The starting design is a 64-residue helical minibinder that lies against a thioredoxin-like fold domain-containing protein from Pseudomonadota, holding on mainly through its first and third helices and the loop leading into the third. All the structures here, and all the gains, losses and ties, are computational estimates rather than measurements.

Target sequence: MNRRTFVVAGLLVGSMRLPAQAASALEVIYIGGSDCQPCKAWKNKYKAQWLASAEYRQVTWIEVEPPKLKEAYQERFWPGDLKPILDQLPRKSGTPRFLVVLDGKVVANELGVSHWTRIVEVLRKQLA

Starting binder sequence: QLPYPREPYYYLREAVELAREGLRGDRRAAREALEYIEYYRREYPQYPSEQLAEFRREVLRALA

This is the structural model for those sequences.
Amino acid sequence: MNRRTFVVAGLLVGSMRLPAQAASALEVIYIGGSDCQPCKAWKNKYKAQWLASAEYRQVTWIEVEPPKLKEAYQERFWPGDLKPILDQLPRKSGTPRFLVVLDGKVVANELGVSHWTRIVEVLRKQLA
Amino acid sequence: QLPYPREPYYYLREAVELAREGLRGDRRAAREALEYIEYYRREYPQYPSEQLAEFRREVLRALA
């Protein structure tokens, strides 16, 4: 049964469908800066492979990348509904940083280019 | 009771999920994905998504 169709029929007169999802939400958040040289190194080494991966197509990929890396953890650069994720971080510094978020909870937090492969390993376990 | 959230992440996630469904053959999901993608791109240009741009191209191709 399509839950979107059911919700529209029951709740709103002539209006948009309500987004209603029962499935687990899995996101990957990249935190960087346009002036961040290690972020450029990650992009050169891993980004094309990531964008071609099965894992990338199965998650929501979010980039938080202001012009200056020192601003990467300022709330104005985060989508407002991701503030609870920002609030979970024990350290609000360092780029590139990669988070895996499952249903609103950070389940992986890796800093640096050399730790990117740990993110892929976590995703493979979550998607298995 | 609570207003339905209209924050950027919620629409990004919905657009991605609908795009995946559309690319698996659900034509209604593909059309709905375009609506969410265009809304997101118009309302949240400060939070660009390379993934949505890619899915937009794929969904348009699938609907052609």

On the binder's first helix, Y9 hydrogen-bonds to target E27 and nestles against target I62 and L82, while the backbones of Y9 and Y10 bond to target D81. Binder P8 rests on target P79, and binder L12 lies over target strand residues T60 and I62. From its loop, binder Y47 meets target F77, W78 and P79. On the third helix, Q51 bonds to the backbone of target Y56, V59 and W61, and binder E50 and E58 form salt bridges with target K47 and R57, respectively.

In each trial, a script makes one or more substitutions in the best design so far, the incumbent, and the variant is compared with it.

Trial 1 is E7G, and predicted binding to the target is much higher. Binder E7, in the loop before the first helix, presses against target D81, bringing negative charges together. Glycine only grazes that aspartate. The pose shifts and binder Y9 loses its side-chain contact with D81, though its backbone hydrogen bond survives. Relief of charge repulsion is the likely benefit, perhaps helped by glycine's flexibility. E7G is carried forward.

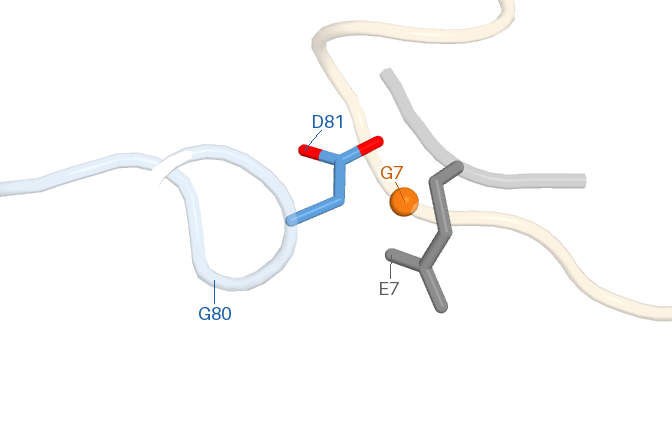
E7G beside target G80 and D81, with the old side chain in gray, the new one in orange and target residues in blue. Here and below, any dashes link polar atoms that lie close in one sampled model; only those that persist from model to model count as bonds in the text.

In trial 2, the V16A variant's predicted binding falls far short of the incumbent's. Binder V16, on the first helix, only brushes target V59 and T60. Alanine makes no lasting contact, and the binder settles differently. So light a touch hardly explains so large a loss, although valine may fill space that helps seat the helix. V16 stays.

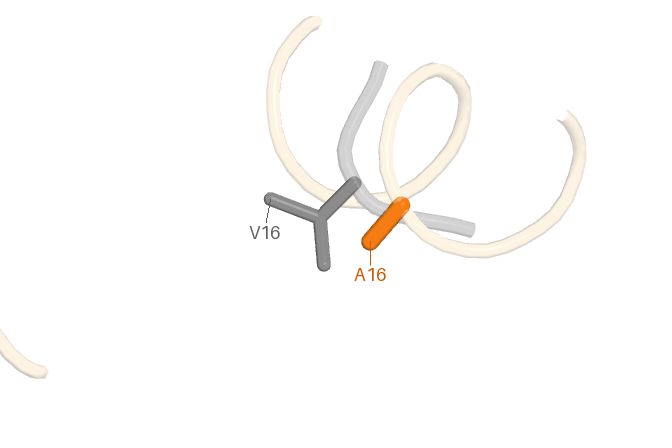
V16A, with the old binder laid onto the new pose and no target residue near enough to be drawn.

Trial 3 tests R28K, whose predicted effect on binding is essentially null. Neither arginine nor lysine at this second-helix position holds a steady contact with the target. The pose moves and binder F55 comes to rest against target R57, with no net benefit. The incumbent stands.

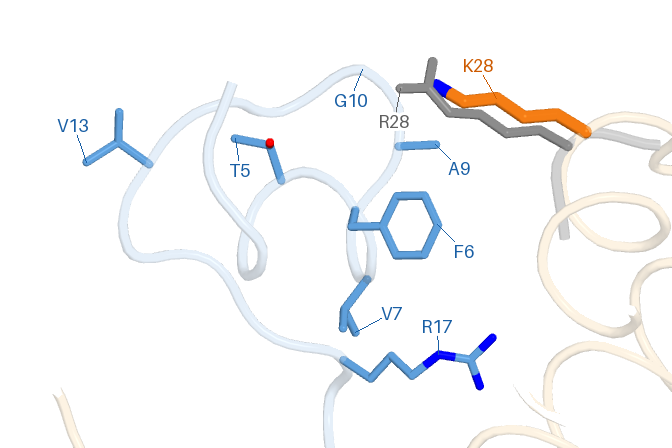
R28K with target residues including T5, F6, V7 and R17.

For R28E, in trial 4, predicted binding again holds steady. Glutamate also finds no regular partner on the target, and the shifted pose brings the same contact between binder F55 and target R57. Since even a charge reversal makes little difference, position 28 appears to lie outside the working interface. R28 is retained.

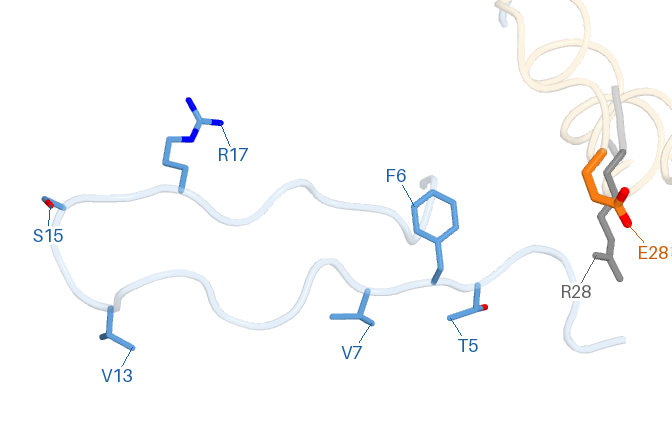
R28E with target residues including T5, F6, S15 and R17.

The R20F variant of trial 5 is predicted to underperform the incumbent by a wide margin. Binder R20, on the first helix, lies against target Q58. With phenylalanine there, the binder cannot be placed reliably, so there are no new contacts to read. A rigid, nonpolar ring may be a poor substitute for a flexible, charged side chain at this polar patch. R20 stays.

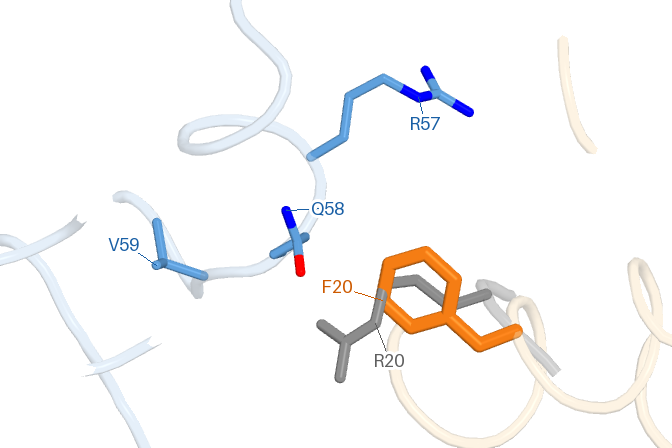
R20F near target R57, Q58 and V59, with the variant laid onto the earlier design's pose.

Trial 6 combines Y9H+Q51K, and the predicted effect is strongly unfavorable. Binder Y9 had joined a hydrogen bond to target E27 with packing against target I62 and L82, while binder Q51 had bonded to the backbone of target Y56, V59 and W61. The variant has no dependable binding pose. Histidine lacks tyrosine's reach, and lysine cannot both donate and accept hydrogen bonds as glutamine's amide does. Either could be responsible, and both are dropped.

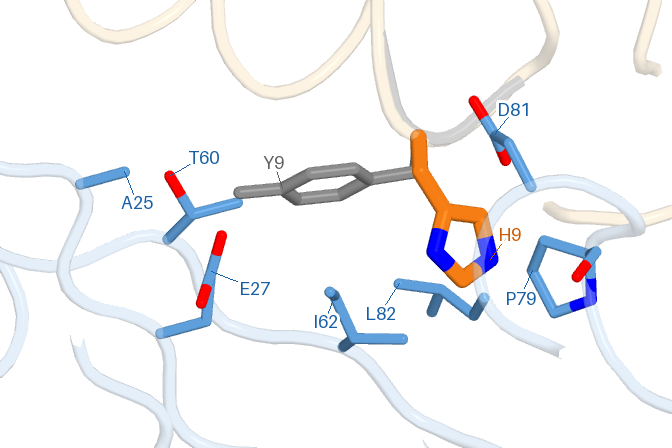
Y9H among target residues including E27, I62, D81 and L82, with the variant laid onto the earlier design's pose.

For E14K, in trial 7, predicted binding is higher. In the incumbent, E14 on the binder's first helix forms a salt bridge with target R3. Lysine gives that up and finds no steady replacement, and the pose shifts. The contacts do not explain the gain. One possibility is that a more positive helix suits a site containing the target's acidic E27 and D81. E14K joins E7G in the incumbent.

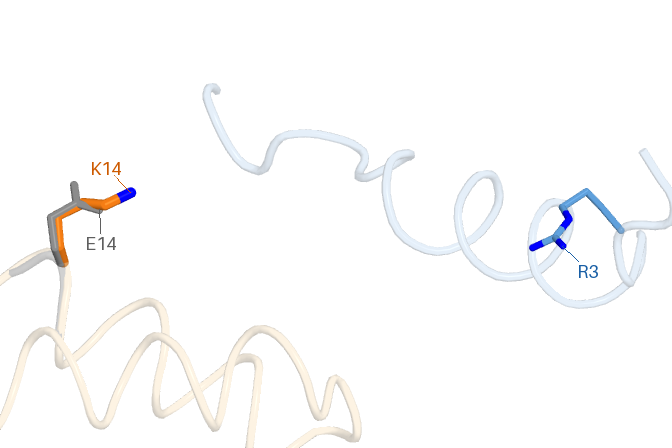
E14K and target R3.

Trial 8 is the reversion G7E, whose predicted binding trails the incumbent's badly. Where glycine scarcely met target D81, glutamate again crowds it with a like charge. The binder shifts, and its Y47 loses a hydrogen bond to the backbone of target W78. This mirrors trial 1 in a different background, strengthening the inference that an acid is unwelcome beside D81. G7 stays.

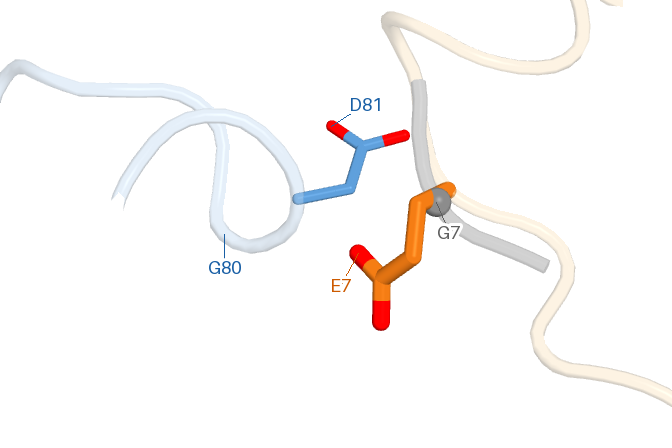
G7E beside target G80 and D81.

In trial 9, Y9G+R28Q has a strongly unfavorable predicted effect. Glycine at binder position 9 keeps the backbone bond to target D81 but gives up the hydrogen bond to target E27 and the packing against target I62 and L82. Position 28 remains out of steady contact. In the shifted pose, binder R13 forms a salt bridge with E27, which does not rescue the variant. Given the earlier tolerance at position 28, losing the tyrosine is the likelier cause, though it is not tested alone. Neither substitution is kept.

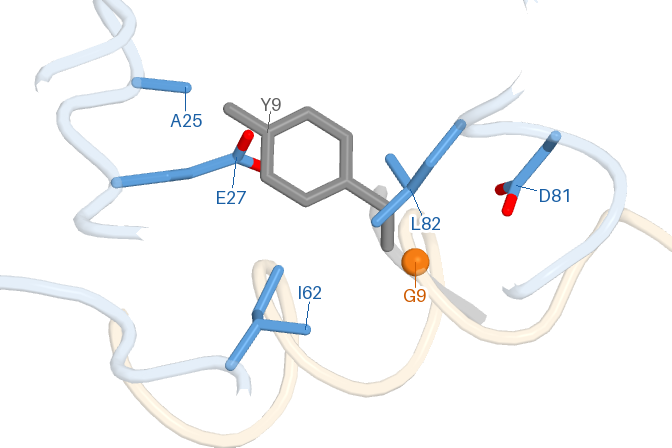
Y9G with target A25, E27, I62, D81 and L82.

For A29T, in trial 10, predicted binding is about unchanged. Neither alanine nor threonine engages the target consistently from this spot on the binder's second helix. The pose adjusts and binder R20 gains a hydrogen bond to the backbone of target R57, without an overall advantage. A29 remains.

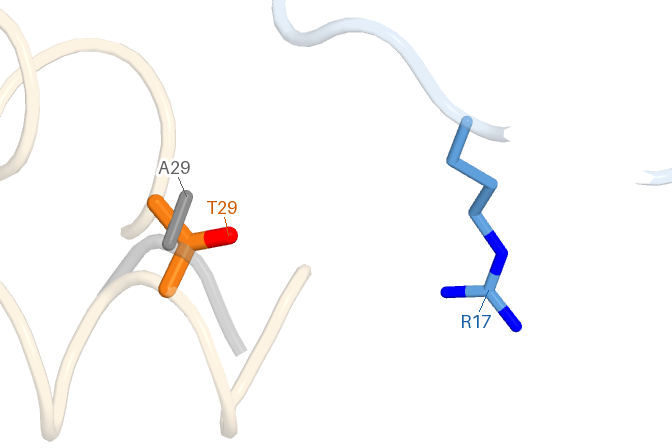
A29T and target R17.

The P5G+L12H variant of trial 11 outperforms the incumbent in predicted binding. Binder position 5, in the opening loop, has no steady target contact as either proline or glycine. On the first helix, L12 in the incumbent touches target T60, whereas histidine spans both T60 and I62. Binder R20 also picks up the bond to the backbone of target R57. A flat, partly polar ring plausibly suits a strand surface that mixes threonine with isoleucine, but this trial cannot divide the credit. Both substitutions are carried forward.

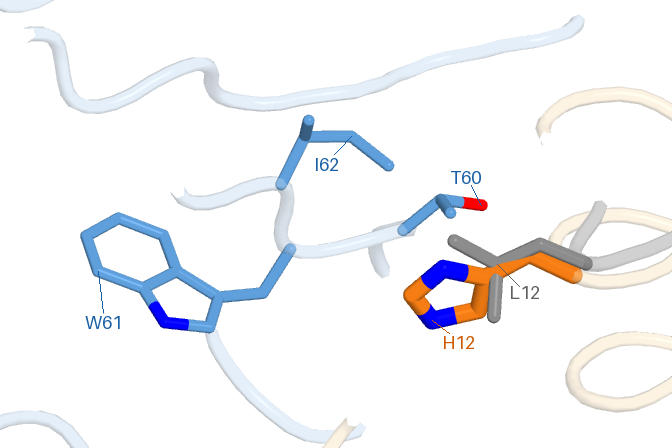
L12H over target T60, W61 and I62.

Trial 12 pairs P8M+E58Q, with a predicted effect that is sharply unfavorable. At the start of the binder's first helix, methionine keeps proline's contact with target P79, reaches target I62 and adds a backbone bond to target D81. On the third helix, glutamine forfeits E58's salt bridge with target R57. Binder R20 and Y47 gain bonds to the target backbone, while binder Y9 loses touch with target T60 and binder F55 with target R57. The cost could come from the lost charge pair, the loss of proline's rigidity, or both. The incumbent is unchanged.

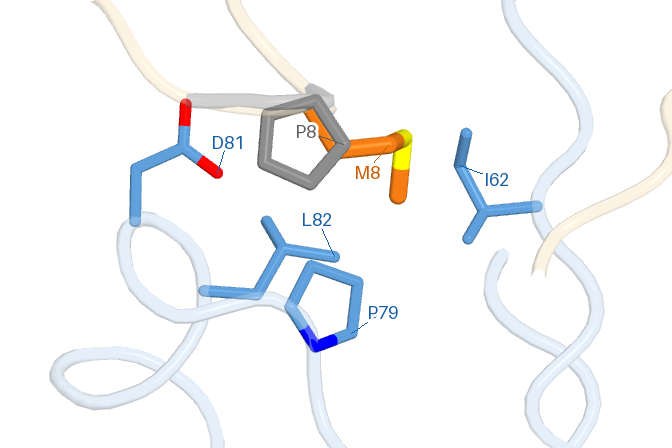
P8M with target I62, P79, D81 and L82, the old binder laid onto the new pose.

For Y47W, in trial 13, predicted binding stays level. Tyrosine in this binder loop leans on target W78 and P79 and hydrogen-bonds to the W78 backbone. Tryptophan loses the bond but spreads onto target F77 as well. Broader aromatic packing seems to make up for the missing polar contact. Y47 is retained.

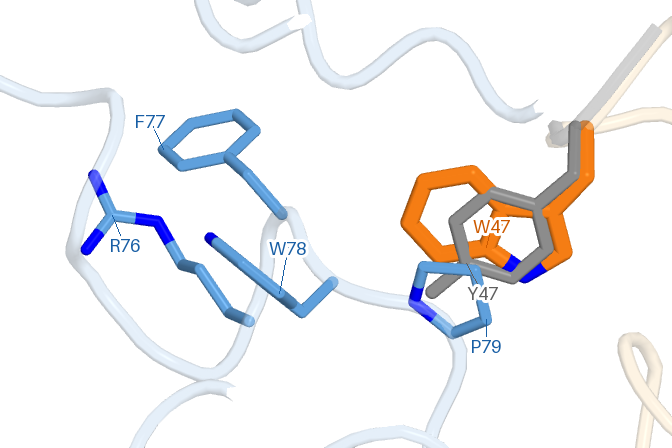
Y47W against target R76, F77, W78 and P79.

In trial 14, the L23F variant's predicted binding parallels the incumbent's. Leucine on the binder's first helix just skims target R57, and phenylalanine sits against it more fully. Binder Q51 gains contact with target W61, but binder Y9 slips off target I62 and binder R20 loses its bond to the R57 backbone. These changes appear to cancel, and L23 stays.

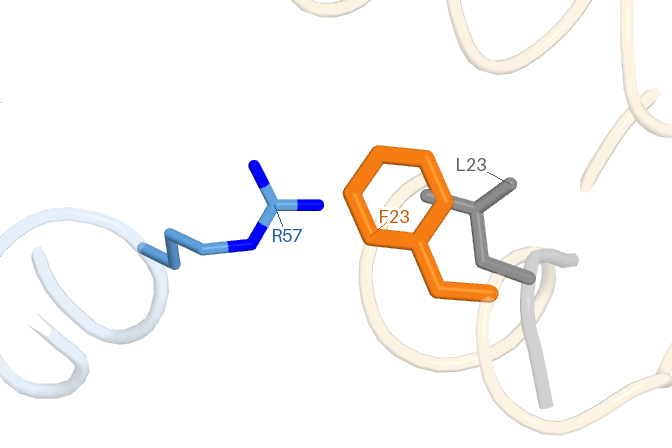
L23F beside target R57.

Trial 15 brings R13Q+F55N, and the predicted effect is heavily unfavorable. Binder R13, on the first helix, lies against target A25, while the shorter glutamine makes only glancing contact with target A25 and T60. On the third helix, asparagine abandons F55's contact with target R57. Binder R20 gains a bond to the backbone of target Q58, but binder Q51 loses one to the backbone of target Y56. Thinner packing at either position could contribute, and the two cannot be separated here. Both are discarded.

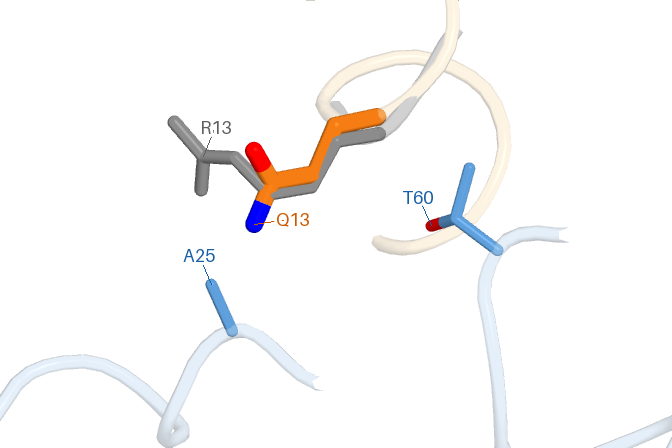
R13Q with target A25 and T60.

For V16P, in trial 16, predicted binding is much lower. Binder V16 lightly touches target R57 and V59, whereas proline skims target T60. Binder Y9 trades contact with target T60 for D81, and binder R20 gains a bond to the backbone of target V59. Proline lacks a backbone NH and may distort the helix. Yet helix-friendly alanine also fared poorly, which suggests that valine's branched shape matters too. V16 stays.

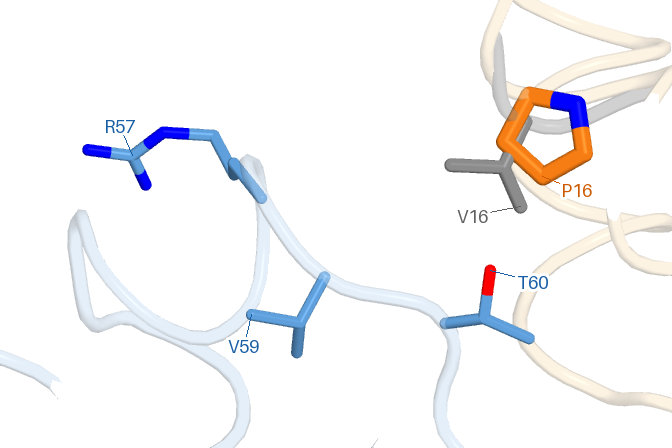
V16P near target R57, V59 and T60.

Trial 17 is the reversion H12L, which is predicted to underperform the incumbent. Leucine keeps the contact with target T60 but loses histidine's contact with target I62. Because binder G5 remains in place, this trial isolates position 12 and supports a real contribution from histidine in the model, probably through better coverage of the strand. Whether P5G helps remains unknown. H12 is kept.

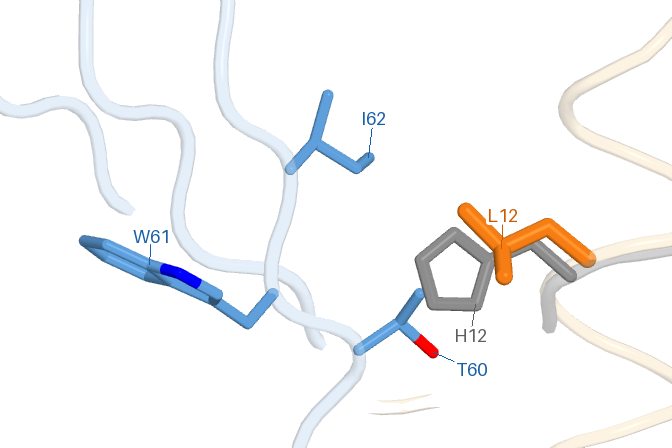
H12L over target T60, W61 and I62.

In trial 18, the predicted effect of Q51R is strongly unfavorable. Glutamine on the binder's third helix tucks against target Y56 and bonds to the backbone of target Y56, V59 and W61. With arginine, no trustworthy pose emerges, as happened with the variant carrying lysine here. A long, positive side chain that only donates hydrogen bonds probably cannot stand in for the compact amide. Q51 stays.

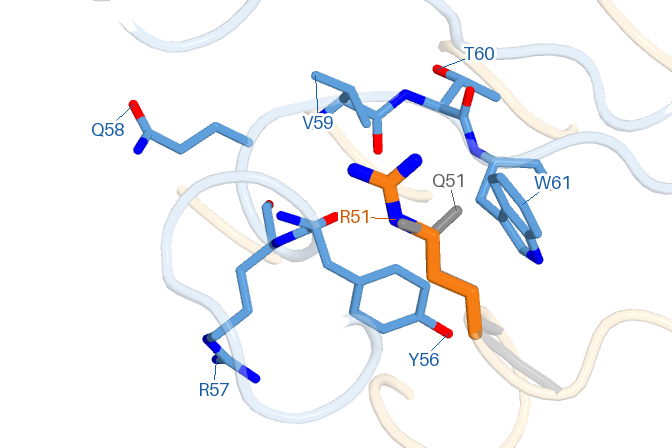
Q51R beside target Y56 through W61, with the variant laid onto the earlier design's pose.

The best design overall is the one from trial 11, carrying P5G+E7G+L12H+E14K. It has a confidently modelled interface and is predicted to bind far better than the starting design.

Final binder sequence: QLPYGRGPYYYHRKAVELAREGLRGDRRAAREALEYIEYYRREYPQYPSEQLAEFRREVLRALA

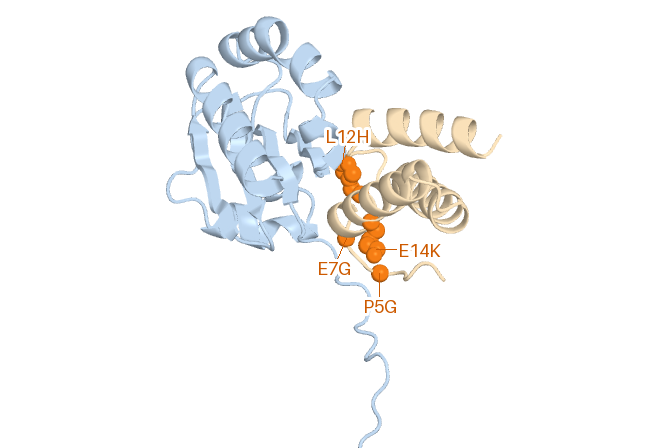
The final complex, with the target in pale blue, the binder in pale orange and the side chains that differ from the start as orange spheres.

For this target, the predictions favor a binder that covers the strand surface at target T60 and I62 while satisfying the polar groups around it. On the first helix, that means tyrosine at position 9 to reach target E27, I62 and L82, histidine rather than leucine at 12, valine at 16, and a flexible polar residue such as arginine at 20. On the third helix, they favor glutamine at 51 to pair with the exposed backbone of target Y56, V59 and W61. Binder position 47 accepts either tyrosine or tryptophan against target W78 and P79. Binder P8, R13, F55 and E58 also sit in the interface and look worth keeping, although they were changed only in pairs.

The predictions also favor glycine over glutamate at binder position 7, next to target D81, and lysine over glutamate at 14, even at the price of a salt bridge. They argue against alanine or proline at 16, phenylalanine at 20 and a long positive side chain at 51. Binder positions 23, 28 and 29 tolerate the single substitutions tried, but offer no predicted gain.